Student: A greasy methionine sits amid the binding site on this target, a carrier domain-containing protein from Streptomyces. What should a binder place around it?

The target sequence is: MTDAVLSRLVALLERVAAVELDGRPVTETGPGSLRNLGLTSVRLMEFLVAVEDEFDLIWDDDVEEAVIGSLEGMARYIAEGARVRAG

The starting minibinder, 91 residues long, is: SPFTPAEKAEIDRVSNESLKQLLRDYIANNPLTDDQKELLRKLIASVGKPYGTIYFLILWKRFPDVFHDILRQFKEMHARRLAEARRKQNQ

Co-folded model of the target and the binder:
């Protein structure tokens, strides 16, 4: 579940941040991976919107920095939310 | 991607200016504290810059209601701009 979610997040990010990445794949997914990409505010907002649409979710008010600072953290957050909704 | 690199770059340029205007309009049209206004002005100044996301993440943490309101407005604006760009491409 989390690995599949992570793969989808990477694909979304590569689409949204194509200009910044200049065709290079996203290979860092651990702590700080999202924050360290140097995204502009527009790219971050586009990514957050794309995640909501892809996973049919609404971001919580109190999302922790560990979640939004790493792609792996975001994947765990999304996968955990999917389990709660399904259960 | 459904857009060429040149089309994507144009969308990005216009999106940066549109986000700045969205934030200015938000400040003008909503009852905000001085701290909220100060943070939003820093966010405006950082739009389009590398690592400009720091103020947006601070906004999310400190003022999540303002963040969600702006994110929702951005989502609507972004969807309209993509649709407009797609129509011009198909003319």
């Amino acid at each position: 579940m989390t690995d599949a979610v992570l793969s989808r997040l990477v694909a979304l990010l590569e689409r949204v941040a194509a200009v910044e990445l200049d065709g290079r794949p996203v290979t860092e997914t651990g702590p700080g991976s999202l924050r360290n990409l140097g995204l502009t505010s527009v790219r971050l907002m586009e990514f957050l919107v794309a995640v909501e649409d892809e996973f049919d979710l609404i971001w919580d008010d109190d999302v922790e920095e560990a979640v939004i600072g790493s792609l792996e953290g975001m994947a765990r957050y999304i996968a955990e939310g999917a389990r709660v909704r399904a259960g | 991607s459904p857009f060429t690199p040149a089309e994507k770059a144009e969308i990005d340029r216009v999106s940066n200016e549109s986000l700045k205007q969205l934030l200015r309009d938000y400040i003008a049209n909503n009852p905000l504290t001085d701290d909220q206004k100060e943070l939003l002005r820093k966010l405006i100044a950082s739009v389009g810059k590398p690592y400009g996301t720091i103020y947006f993440l601070i906004l999310w943490k400190r003022f999540p209601d303002v963040f969600h309101d702006i994110l929702r407005q951005f989502k609507e604006m972004h969807a309209r701009r993509l649709a407009e760009a797609r129509r011009k491409q198909n003319q």

Tutor: All the structures and binding outcomes here are computed rather than measured. That methionine is the target's M45, and the binder's F56, L71 and F74 start out against it. Around it the target offers hydrophobic L44, L48 and V49, basic R35 and R43, and acidic residues such as D53 and D61. Each trial is compared with the working design, meaning the best so far.

Student: Describe the change in predicted affinity resulting from F67Y+F74L.

Tutor: Predicted affinity falls sharply. Beforehand, binder F67 rests on target L48, and binder F74 on target M45 and E46. The variant has no reliable bound arrangement, so its contacts are unknown. Adding a hydroxyl at one hydrophobic contact and removing a ring from another could each do harm, but their effects can't be separated.

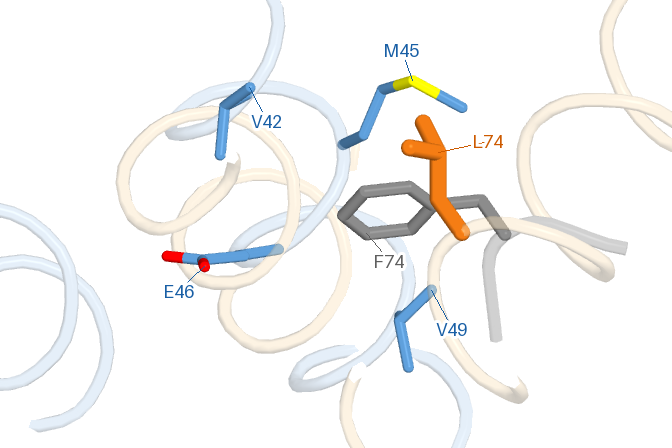
F74L near target V42, M45, E46 and V49, with the variant laid onto the earlier pose, the old side chain gray, the new one orange and target residues blue. Throughout, dashed lines are the polar contacts of just the one model drawn; the text follows the consensus of the predictions, so the two can differ.

Student: How does L19F+T53D+W60H change affinity for the target?

Tutor: It probably leaves it unchanged, by prediction, so the starting design stays. Binder position 19 shifts from target S41 and V42 to V42 and M45. The new aspartate makes a backbone hydrogen bond with target L39. The histidine gives up tryptophan's packing on target L48 and W59 but bonds to the backbone of V63. Gains and losses may cancel.

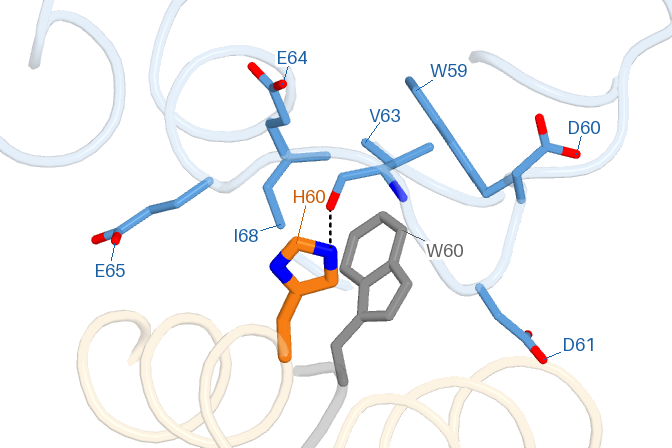
W60H beside target W59, D60, D61, V63, E64, E65 and I68.

Student: What is your verdict on L19F+H68V: a help, a hindrance or neither?

Tutor: A predicted help, and this becomes the working design. Binder F19 again reaches target M45, whose flexible, sulfur-containing side chain suits an aromatic ring. At binder position 68, histidine's hydrogen bonds to target W59 and D61 give way to valine packing against D60 and D61. Neither substitution is tested alone, so the credit goes to the pair.

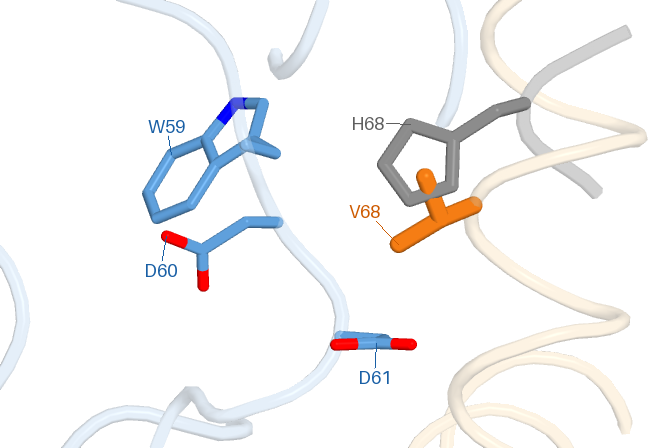
H68V beside target W59, D60 and D61.

Student: Identify the impact of F56N on binding strength.

Tutor: Modelled binding strength increases, and F56N is carried forward. In the working design, the phenylalanine lies against target S41, L44 and M45. Asparagine still touches S41 and L44 and adds a hydrogen bond to the S41 backbone. A small amide that can pair with the target's main chain seems to suit this spot better than a bulky ring.

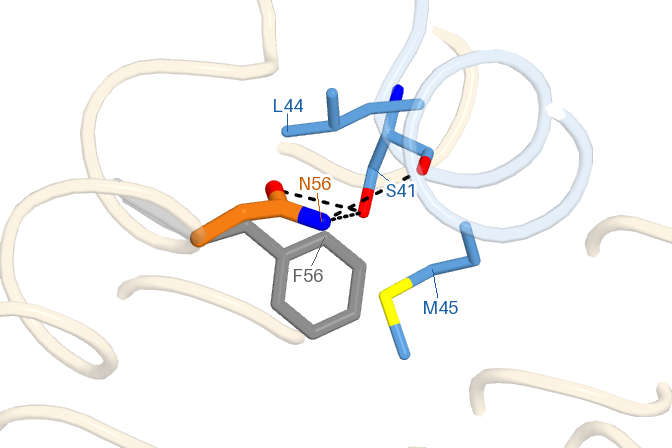
F56N with target S41, L44 and M45.

Student: Is T53G+I58E+W60H a gain-of-affinity combination?

Tutor: Yes, predicted affinity improves, and all three join the working design. Glycine trades threonine's packing on target L39 and L44 for a backbone hydrogen bond with L39. Binder position 58, previously without a lasting contact, forms a salt bridge to target R35. Histidine replaces tryptophan's broad packing with a bond to the backbone of target V63, while still touching I68. Any of these could contribute.

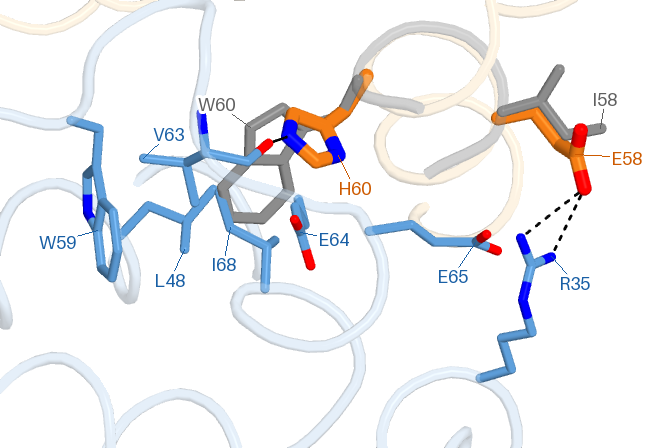
W60H and I58E with target residues including R35, W59, V63 and I68.

Student: Describe what V68A does to predicted affinity.

Tutor: Predicted affinity falls, so valine stays. It spans target D60 and D61, whereas alanine reaches only D61. Binder P64 also leaves target D61, and binder E58 loses its bridge to target R35. Alanine is probably too small to sit snugly against this loop.

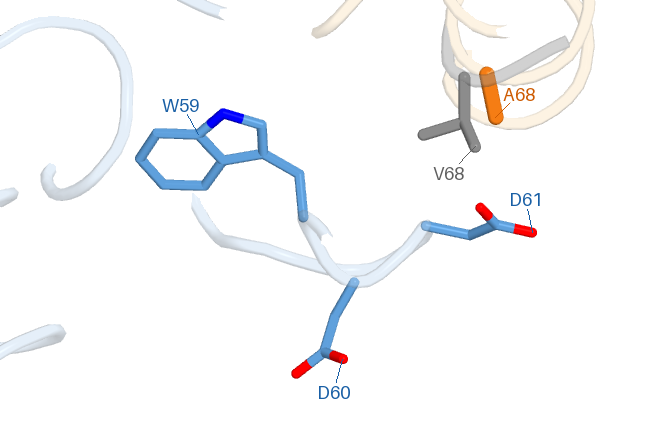
V68A next to target W59, D60 and D61.

Student: How does Q36E+V68P change affinity?

Tutor: It is expected to lower it greatly. Binder position 36 has no lasting target contact in either form. Proline loses valine's contacts with target D60 and D61, and binder Y51 and E58 lose contacts farther away. Proline tends to distort helices, and this one is in the binder's fourth, making it the likelier cause.

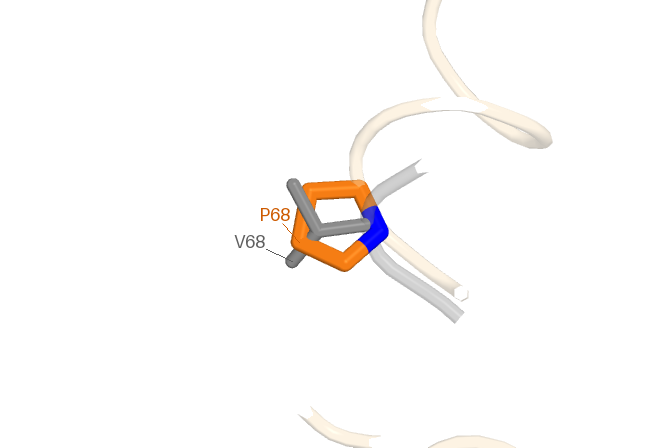
V68P, with the old binder laid onto the new pose and no target residue close enough to draw.

Student: Is D12E+F67L+V68N a help, a hindrance or neither?

Tutor: A large hindrance, as predicted here. Binder position 12 loses its salt bridge to target R43 and lies near the like-charged target E20. Leucine only grazes target M45, where phenylalanine covers both M45 and L48. Asparagine swaps valine's packing for hydrogen bonds to target D60 and D61. The damage can't be assigned to one substitution.

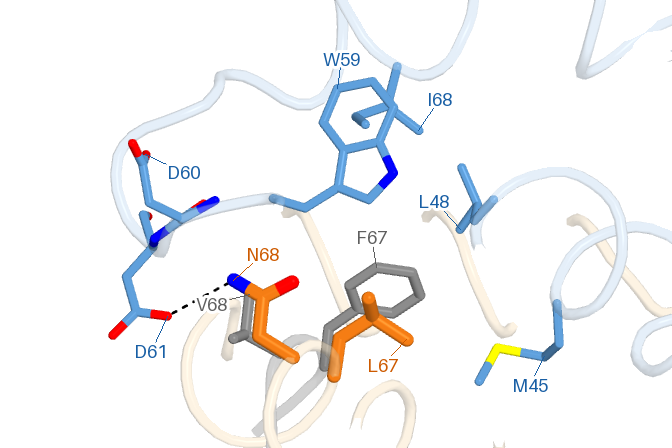
V68N and F67L with target M45, L48, W59, D60, D61 and I68.

Student: Identify the impact of R24E+P31D on binding strength.

Tutor: Computed binding strength is essentially unaffected, and the pair is not kept. Binder position 24 is in the first helix and 31 is in a loop. Neither engages the target consistently before or after, which probably explains why the added negative charge matters little.

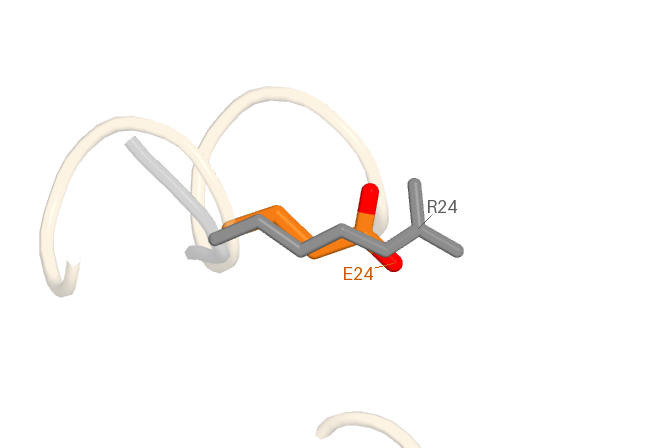
R24E, with no target residue near enough to be drawn.

Student: Is D65S a gain-of-affinity substitution?

Tutor: No, predicted affinity is about the same. The binder's aspartate, in the fourth helix, only brushes target D61, and serine forms a hydrogen bond to it. Such a bond may earn little because it competes with water. The working design stands.

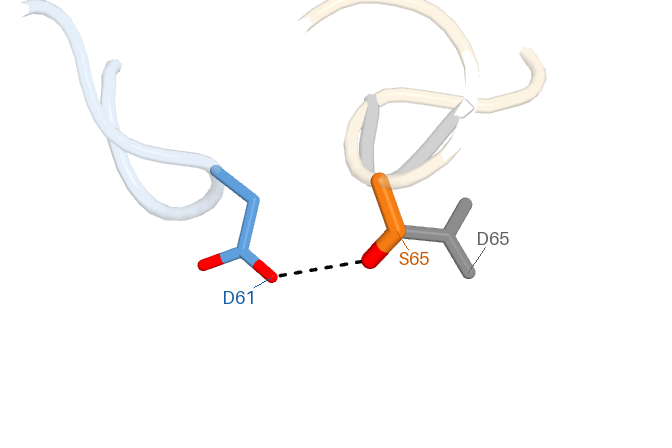
D65S beside target D61.

Student: Describe the change in predicted affinity with D12E+K49N+L57E.

Tutor: Predicted affinity drops. Binder position 12 again loses its bridge to target R43, while position 49 remains marginal. Binder L57 gives up its packing on target L34, R35 and L44. The glutamate replacing it pairs with target R35 but sits near acidic target E65, and binder E58 loses its own bridge. The new charge pair may therefore just displace an existing one.

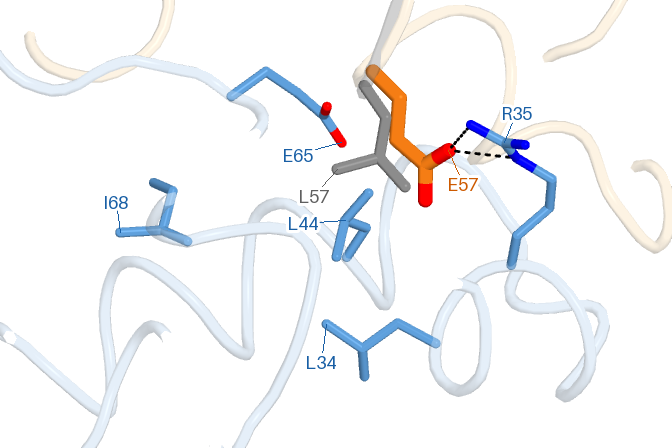
L57E among target L34, R35, L44, E65 and I68.

Student: How does I54V+V68R change affinity?

Tutor: The prediction is that it lowers it. Binder position 54 touches target R35 either way. Arginine gains a salt bridge to target D61 but lacks valine's contact with D60. Binder E58's bridge also goes, and binder K8 comes near the like-charged target R43. Complementing the acidic loop is apparently not enough in this pair.

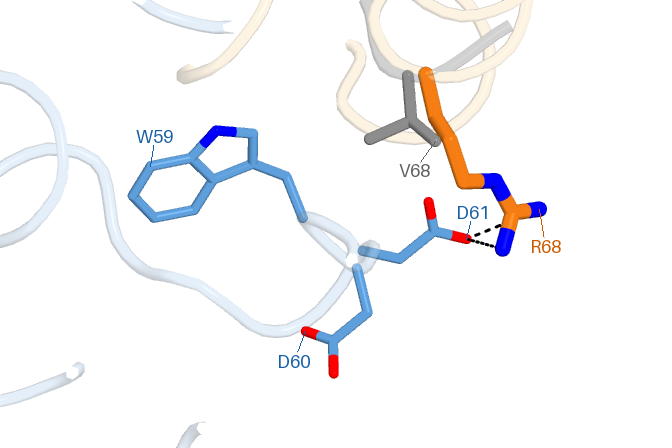
V68R alongside target W59, D60 and D61.

Student: What is your verdict on K49S: help, hindrance or neither?

Tutor: Neither, really, in the predictions. Lysine and serine both just skim target L39 and T40 from a binder loop, so there seems to be little to gain or lose. Lysine stays.

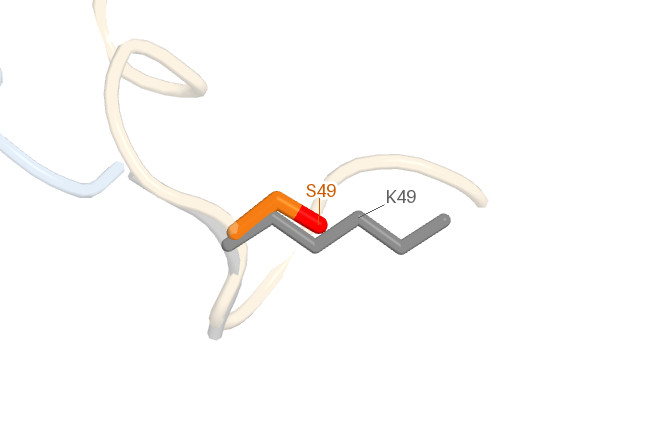
K49S, with no target residue within drawing distance.

Student: Identify the impact of L57V on binding strength.

Tutor: Predicted binding strength decreases. From the binder's third helix, leucine nestles against target L34, R35 and L44, while valine hardly reaches R35 and L44. Neighbouring binder E58 loses its salt bridge too. This lone substitution suggests that the position needs reach as well as hydrophobicity.

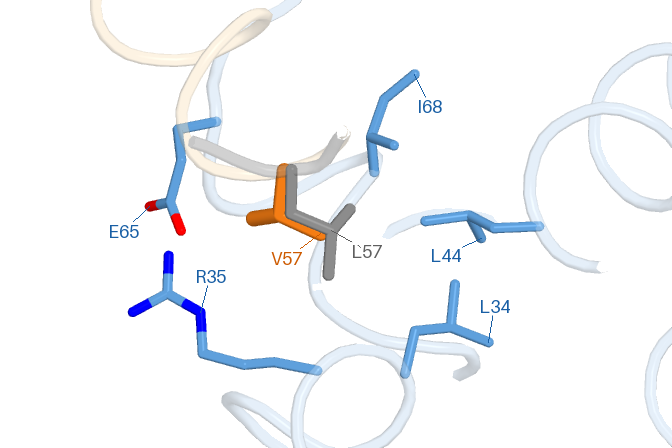
L57V among target L34, R35, L44, E65 and I68.

Student: Is N16D a gain-of-affinity substitution?

Tutor: No, computed affinity is roughly unchanged. This position in the binder's first helix makes only glancing contact with target V42, whether amide or acid. The shapes are similar, and the new charge finds no partner on the target.

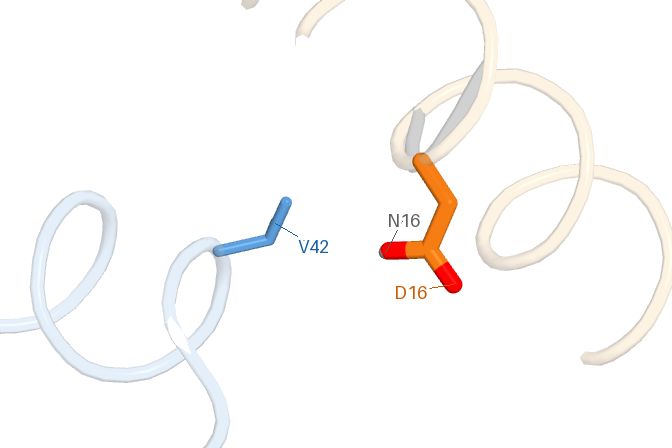
N16D near target V42.

Student: Describe how predicted affinity responds to G53S.

Tutor: It holds steady in the prediction, so glycine stays. Serine keeps the backbone bond with target L39, adds a side-chain bond to that backbone, and touches L39 and L44. However, binder I54 and E58 lose their interactions with target R35, and binder N56 leaves target M45. These changes may balance, so losing E58's bridge need not mean a weaker design.

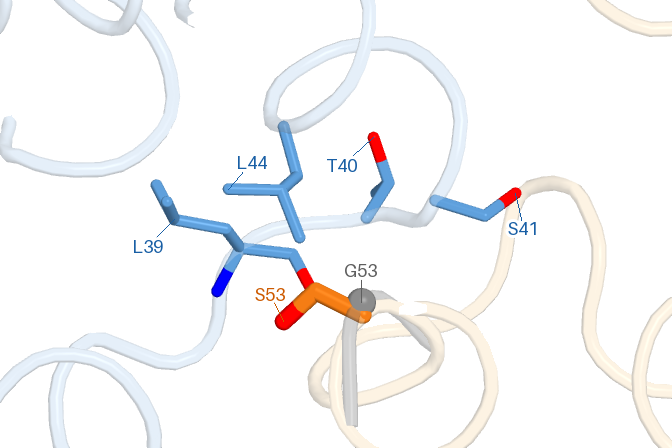
G53S with target L39, T40, S41 and L44.

Student: How does D12L+G52E+R72P change affinity?

Tutor: It is predicted to lower it severely, with no dependable bound structure. In the working design, binder D12 pairs with target R43, binder R72 pairs with target E52, and binder G52 bonds to the backbone of target L39. Removing those charges, crowding a close backbone approach and putting proline in a helix are all plausible causes.

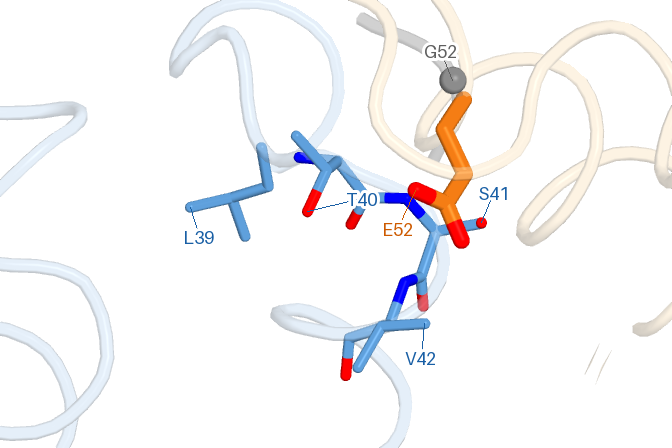
G52E near target L39, T40, S41 and V42, with the variant laid onto the earlier pose.

Student: Is P50L+I54S+K75Y a help, a hindrance or neither?

Tutor: A major hindrance to predicted binding. Binder position 50 stays peripheral, though losing proline may loosen its loop. Serine scarcely meets target R35, which isoleucine leans on. Tyrosine keeps lysine's contact with target V49 but replaces salt bridges to target E52 and D53 with a hydrogen bond to D53. Their individual costs are unresolved.

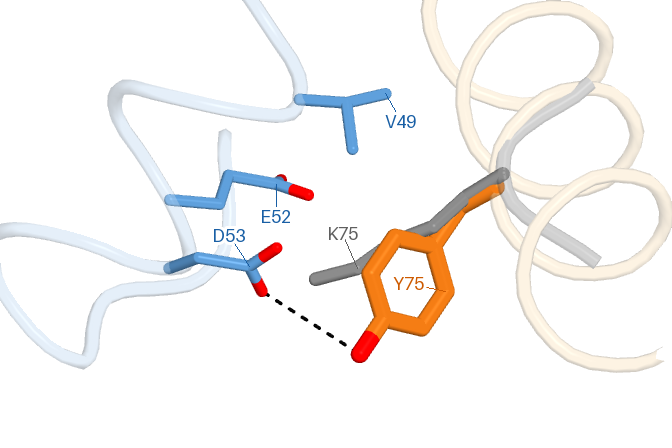
K75Y facing target V49, E52 and D53.

Student: Identify the impact of H60E+K75L on binding strength.

Tutor: Expected binding strength decreases. Binder position 60 moves its hydrogen bond from the backbone of target V63 to that of E65, placing acid beside acid. Leucine preserves the contact with target V49 but cannot form lysine's bridges to target E52 and D53. Either substitution could worsen the charge match.

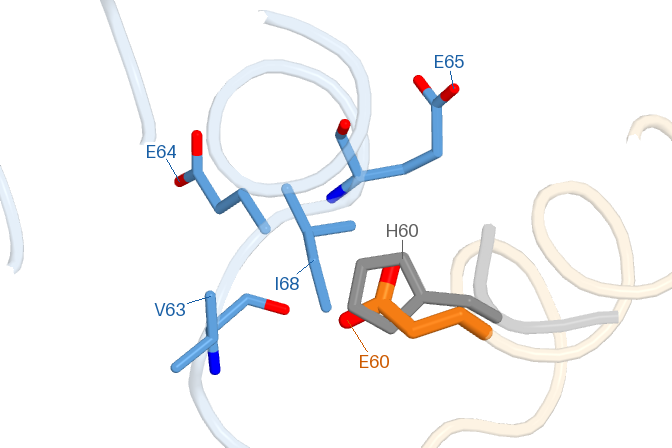
H60E beside target V63, E64, E65 and I68.

Student: Which design is best overall?

Tutor: The one carrying L19F+T53G+F56N+I58E+W60H+H68V. It is predicted to bind far better than the start, and its interface is modelled with confidence.

Its sequence is: SPFTPAEKAEIDRVSNESFKQLLRDYIANNPLTDDQKELLRKLIASVGKPYGGIYNLELHKRFPDVFVDILRQFKEMHARRLAEARRKQNQ

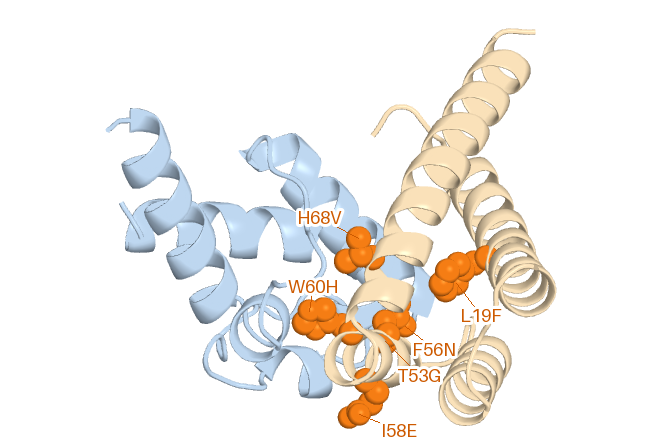
The whole final complex, with the target pale blue, the binder pale orange and side chains that differ from the start as orange spheres.

Student: So what does this target want from a binder?

Tutor: The predictions favor hydrophobic cover around target M45, supplied by binder F19, F67, L71 and F74. Single substitutions give the clearest preferences: asparagine over phenylalanine at binder position 56, bonding to target S41; leucine over valine at 57, reaching target L34, R35 and L44; and valine over alanine at 68, against target D60 and D61.

They also favor small residues where the binder meets the backbone of target L39, with glycine at 52 and glycine or serine at 53. Binder H60 bonds to the backbone of target V63. Opposite charges complete the interface: binder D12 with target R43, binder E58 with target R35, binder K61 with target E65, and binder R72 and K75 with the target's E52 and D53 patch. None of those pairs is tested alone.

The predictions argue against shortening binder L57 or V68 and, less certainly because the substitutions come in groups, against proline in the fourth helix or replacing D12, F67, F74 or K75. Changes at peripheral binder positions 16, 24, 31, 49 and 65 offer little.